Designing a minibinder against an ArpU family transcriptional regulator

The starting design is an 87-residue minibinder that sits on its target, an ArpU family transcriptional regulator from Bacillaceae, by means of two helices, an acidic loop and a strand. All structures and outcomes here are computed predictions, and none has been tested by experiment.

Target sequence: MGQMELIDRTLSKRAKREVMRLMRSYGTLEAIIKSMSVDLPEQSMTVNYNPSEAQRSNQFNSGVENIVVMRDSLLQKKIQKEKLDIIYESVHDDQRKMWDLRFIQDYTDEQTMIQMNLTTNRKKYFKEKYELMGMIADAFYLW

Starting binder: HSSREEQIRRAEQILEILQRDMRRVERALRRLENNGGGSVEFYDADPAGDDDDSDDYEEYSRSDLYYKFDAFQARYEREQRILAALQ

The predicted pose of the binder on its target:
Amino acid sequence: MGQMELIDRTLSKRAKREVMRLMRSYGTLEAIIKSMSVDLPEQSMTVNYNPSEAQRSNQFNSGVENIVVMRDSLLQKKIQKEKLDIIYESVHDDQRKMWDLRFIQDYTDEQTMIQMNLTTNRKKYFKEKYELMGMIADAFYLW
Amino acid sequence: HSSREEQIRRAEQILEILQRDMRRVERALRRLENNGGGSVEFYDADPAGDDDDSDDYEEYSRSDLYYKFDAFQARYEREQRILAALQ
């Protein structure tokens, strides 16, 4: 009943694509977050509104919706970076090197295998790759 | 425990693969130009794999392909310098 085979949790093609997007994003997330934070300082962007019914709510809702969307986007990026930081620091050295080469520096699989000295052990390379992608999928609920 | 000879072999191998991959990007650019210039598939996955899980391609615009070619060329030039330093 509780027996699980690691190799049979198959990510959909869309989920694989999203996992790879997340892993690629890791190399630039800090810069993106800093840039967004210039416009939306965390403490100074809290807005207290007393909504009026007609005039203020139409014009004000448009501006408030933009600020709320921008703050939500920044918070999502911060959460994304925090999750990825935890995984990046906890994975094995080989998986971290693979993440750097394949996804951050955008090497191909073959270029990465050469740099990792795994051209004669392709099964190990793909096992490590999909284990790493599975951890990302777990953290981001991408089944 | 990379010996100097192993490092030279690895550098020569990656130079060969980068040259091949730059030619693949050039062919993708020609396909895109022939099709009127939307996007075209380019595979980062190992084409010798017999498993469907190695099918991680994306569609790339012309600007994406130029960026990828420039990145491969920069890696090629860097690896040439590494090989020269090893010899």

The binder's first helix lies across target E110, Q111 and I114, and its second meets target Q105, D106, Y107 and Q111. The loop pairs backbone to backbone with target D109 and, together with the strand, reaches basic target residues including R24, R102, R122 and K129. Each step mutates the template, meaning the best binder so far, and is compared with it.

The first step is I14M, at a first-helix isoleucine that rests on target I114. The variant is predicted to perform better than the starting design. Methionine keeps that contact and also reaches target Y107, Q111 and Q115, so its longer, flexible side chain probably fills the patch more completely. I14M enters the template.

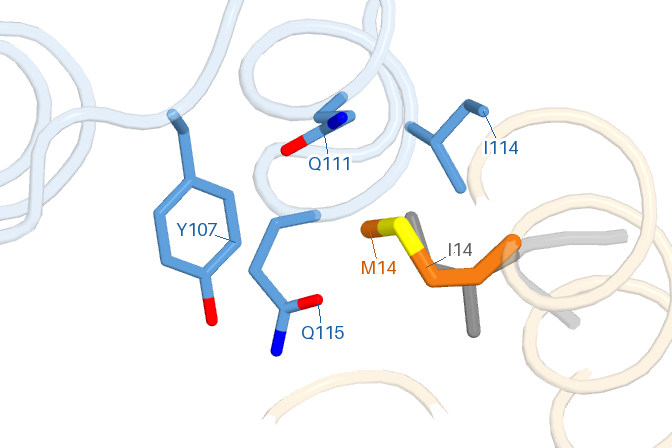
I14M beside target Y107, Q111, I114 and Q115, with the old side chain gray, the new one orange and target residues blue. The close-ups each come from a single predicted structure, whose polar contacts are dashed; only those that persist from model to model count as bonds in the text.

E79L replaces a second-helix glutamate that only grazes target Q115. Relative to the template, it weakens the modelled association and is dropped. Leucine finds no lasting partner, although binder F72 gains contact with target Q111. The contacts do not explain the loss.

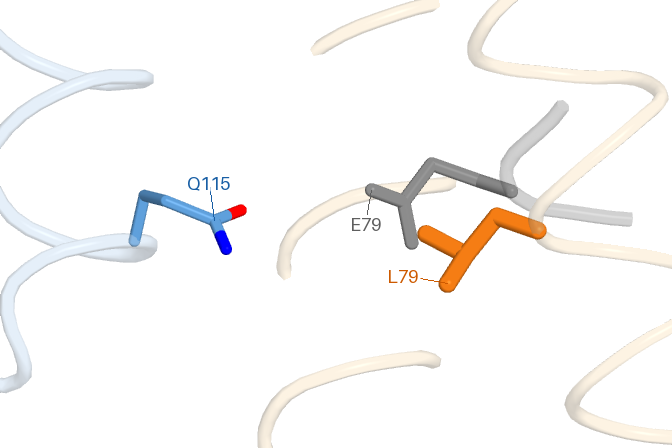
E79L near target Q115.

D52P changes a loop aspartate in marginal contact with target K16. Predicted affinity stays about the same, and the template stands. Proline makes no stable contact, and a new salt bridge between binder D50 and target R122 brings no evident benefit.

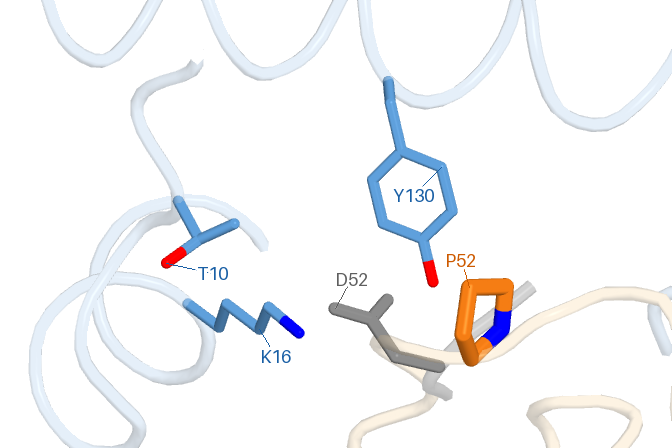
D52P with target T10, K16 and Y130.

R20L removes a first-helix arginine that forms a salt bridge with target E110. The binder's predicted grip remains much as it was, so the mutation is not kept. Leucine does not engage the target, which suggests that the bridge is worth little, as is common for ion pairs exposed to water.

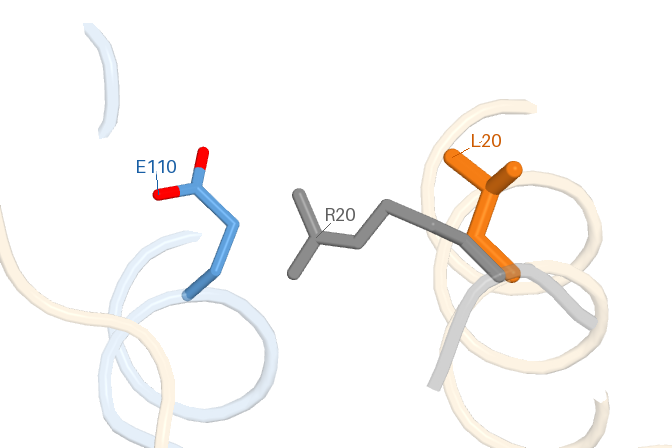
R20L beside target E110.

D46P alters a loop aspartate that pairs with target R122 but also lies near the negative charge of target E110. In the model, this variant performs better than the template. Proline lies against target D109, E110, R122 and F126, while binder D56 gains a salt bridge to target K129 and approaches the like charge of target D109. Relief of repulsion at position 46, added packing and a stiffer loop may all contribute. The template now carries I14M and D46P.

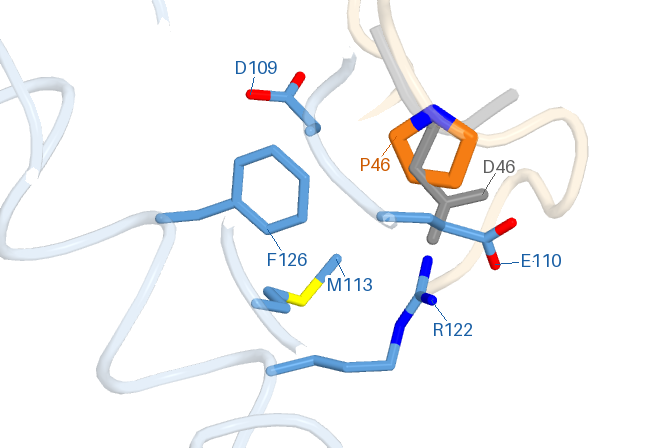
D46P among target D109, E110, M113, R122 and F126.

The next step combines A45K and R75I. In the loop, A45 just brushes target D109. In the second helix, R75 lies on target Y107 and hydrogen-bonds to target Q111 and the backbone of target Q105. The pair weakens the predicted association and is discarded. Lysine contacts target D109 and F126, while isoleucine keeps the Y107 contact without the hydrogen bonds. Their loss is a plausible cause, though this step cannot separate the two mutations.

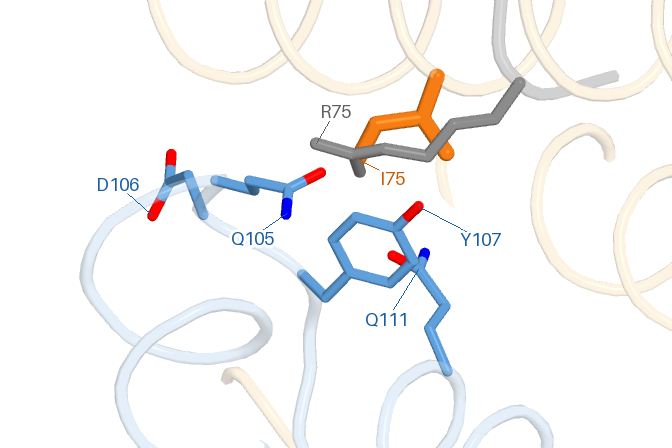
R75I, made alongside A45K, with target Q105, D106, Y107 and Q111.

R20Q returns to the arginine paired with target E110. Computed affinity is essentially unchanged, and so the template stays. Glutamine holds no target residue, again suggesting a dispensable bridge. Binder P46 also loses contact with target R122 and F126 at no apparent cost, a hint that those contacts are not the main benefit of proline.

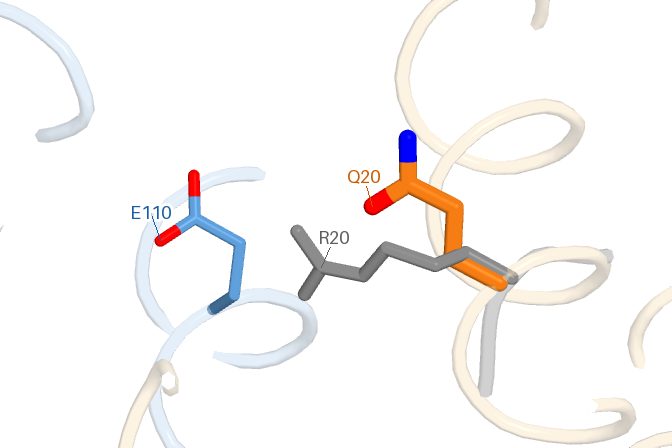
R20Q beside target E110.

K68L and R75I together alter the second helix, where K68 forms a salt bridge with target D106 and R75 engages target Q105, Y107 and Q111. The modelled grip loosens greatly, and neither mutation is kept. Leucine hardly reaches D106, and isoleucine retains only Y107. Binder Y67 gains a hydrogen bond to target D106, but the backbone bond between binder D44 and target D109 disappears. Stripping polar partners from this patch probably explains the loss, although each mutation's share is unknown.

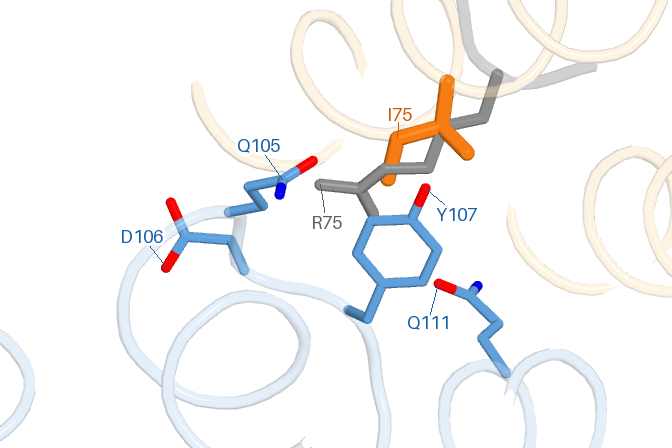
R75I, made alongside K68L, with target Q105, D106, Y107 and Q111.

R75E, made alone, reverses the charge of the arginine that spans target Q105, Y107 and Q111. The variant is predicted to perform far worse than the template and is set aside. Glutamate touches and hydrogen-bonds to Y107 but loses the bonds to Q105 and Q111, and binder L18 also leaves target Q111. A likely reason is that a carboxylate cannot donate a hydrogen bond to a backbone carbonyl as arginine can.

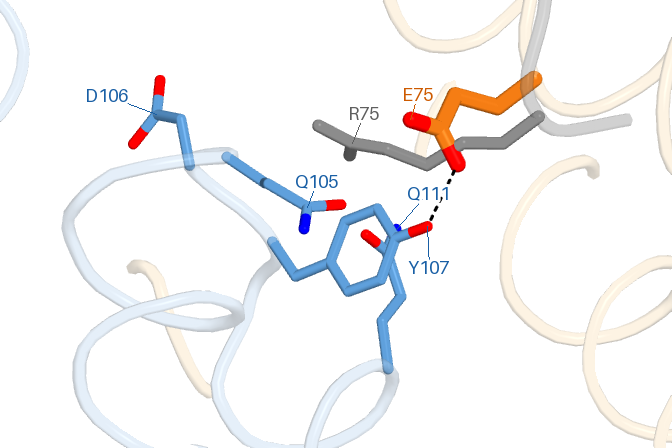
R75E with target Q105, D106, Y107 and Q111.

S54R replaces a loop serine that has no consistent target partner. It leaves the computed association about where it was and is not adopted. Arginine finds no partner either, so its charge probably faces solvent.

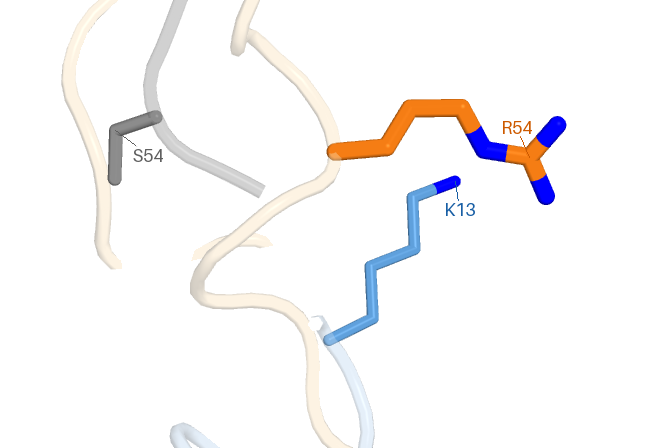
S54R near target K13, with the old binder laid onto the new pose.

D52G removes the side chain of a loop aspartate that, in the current template, has no firm contact with the target. Predicted affinity holds level, and aspartate stays. Glycine is equally unengaged, and any extra flexibility appears to matter little.

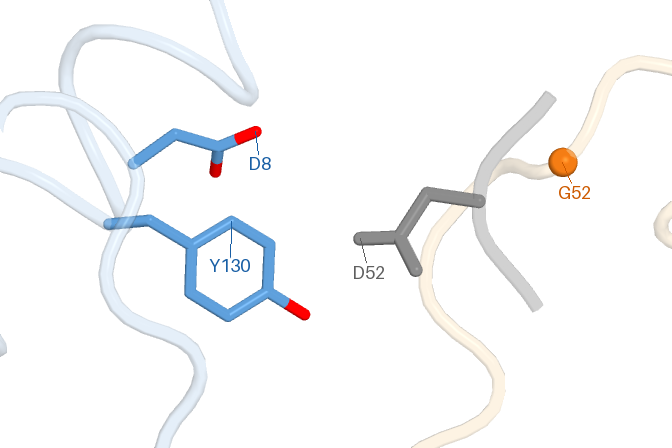
D52G with target D8 and Y130.

D52E lengthens the same free aspartate while preserving its charge. The expected grip is about the same, and the template is retained. Even with more reach, glutamate settles on nothing. Since proline, glycine and glutamate are all tolerated, position 52 seems to lie outside the working interface.

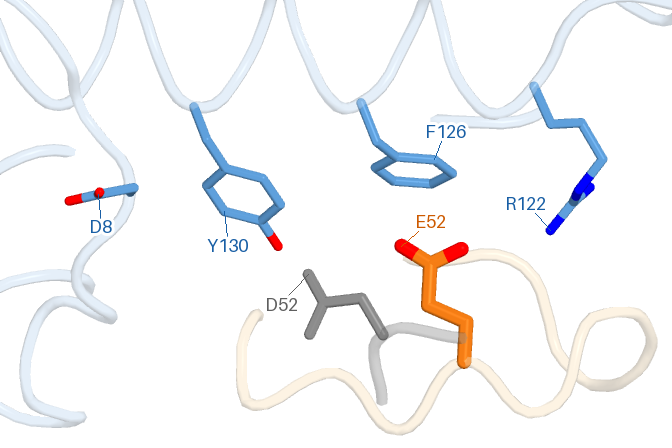
D52E with target D8, R122, F126 and Y130.

R75V puts a short, branched side chain in place of the arginine that lies on target Y107 and bonds to target Q105 and Q111. In the prediction, the variant performs far worse than the template, so arginine remains. Valine touches only Y107, and the backbone bond from binder D44 to target D109 is lost. Every replacement tried at position 75 keeps Y107, which suggests that arginine's reach and hydrogen bonds are what set it apart.

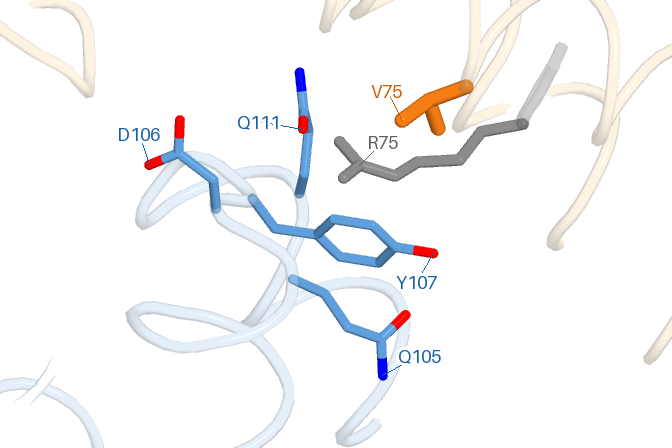
R75V with target Q105, D106, Y107 and Q111.

D44N and A45T change adjacent loop residues. Besides its backbone bond to target D109, D44 touches target R102, pairs with target R24 and sits near the like charge of target D106, while A45 only skims D109. Together the mutations strengthen the predicted association, and both join the template. Asparagine keeps the backbone bond and R102, adds target T108, and gives up both the salt bridge and the repulsion. Threonine hydrogen-bonds to D109 and leans on target F126. Binder E58 also gains a salt bridge to target R102, and binder Y60 a hydrogen bond to target D106. Neutral polar groups probably suit this partly acidic surface, but neither mutation can be credited alone.

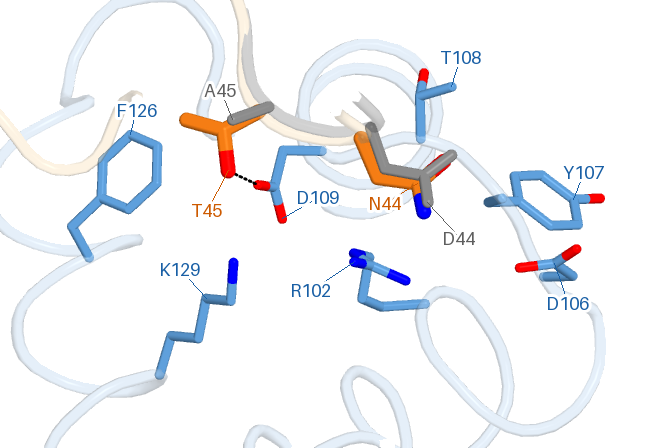
D44N and A45T among target R102, D106, T108, D109 and F126.

I17V and Y57V shrink a first-helix isoleucine lying on target E110 and I114 and a loop tyrosine lying on target R17. Predicted affinity is about the same, and neither is carried forward. V17 preserves both contacts, whereas V57 merely grazes target R17 and M20. Unless the effects cancel, the extra bulk at either position adds little.

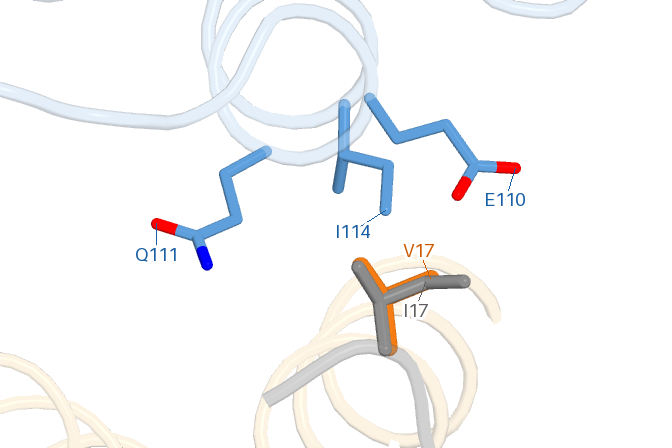
I17V, made alongside Y57V, with target E110, Q111 and I114.

A48D adds a charge at a loop alanine with no regular target contact. The modelled grip is effectively unaltered, and alanine stays. Aspartate also remains clear of the target, presumably in solvent.

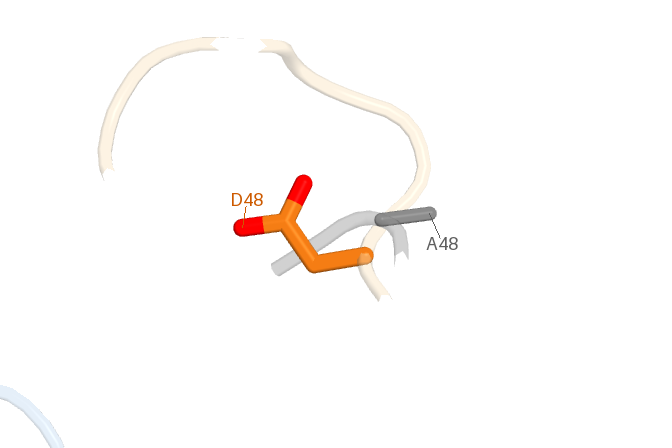
A48D, with no target residue close enough to be drawn.

The best design overall carries I14M, D44N, A45T and D46P. It is predicted to bind far better than the starting design, and its interface is modelled with confidence.

Final binder: HSSREEQIRRAEQMLEILQRDMRRVERALRRLENNGGGSVEFYNTPPAGDDDDSDDYEEYSRSDLYYKFDAFQARYEREQRILAALQ

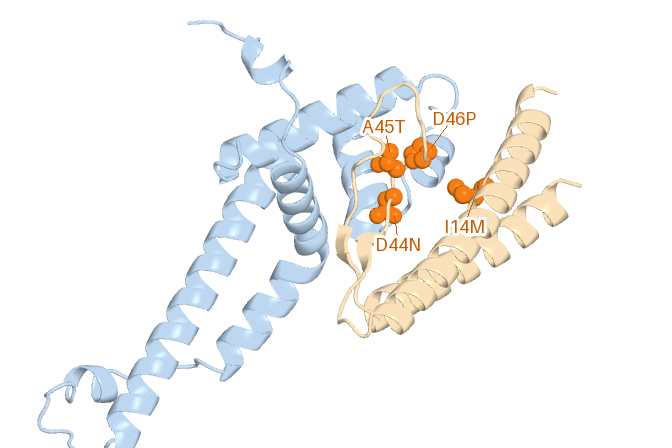
The final complex, with the target pale blue, the binder pale orange and side chains that differ from the start shown as orange spheres.

The predictions favor a binder that covers target Q111, I114 and Q115 with largely nonpolar first-helix side chains: a flexible methionine at 14, supported by aliphatic residues at 17 and 18. From the second helix they favor long, positive hydrogen-bond donors, above all arginine at 75 for the target's Q105 backbone and Q111. Lysine at 68 probably helps against target D106, though it was never changed alone.

In the loop, they favor keeping the backbone bond to target D109, with neutral polar residues at 44 and 45 and proline at 46, while acidic residues at 55, 56 and 58 face the target's basic side chains. Binder positions 20, 48, 52 and 54 appear tolerant of the changes tried. The choices to avoid, on these predictions, are short nonpolar or acidic side chains at 75, leucine at 79, and probably negative charge at 44 and 46, beside target D106 and E110.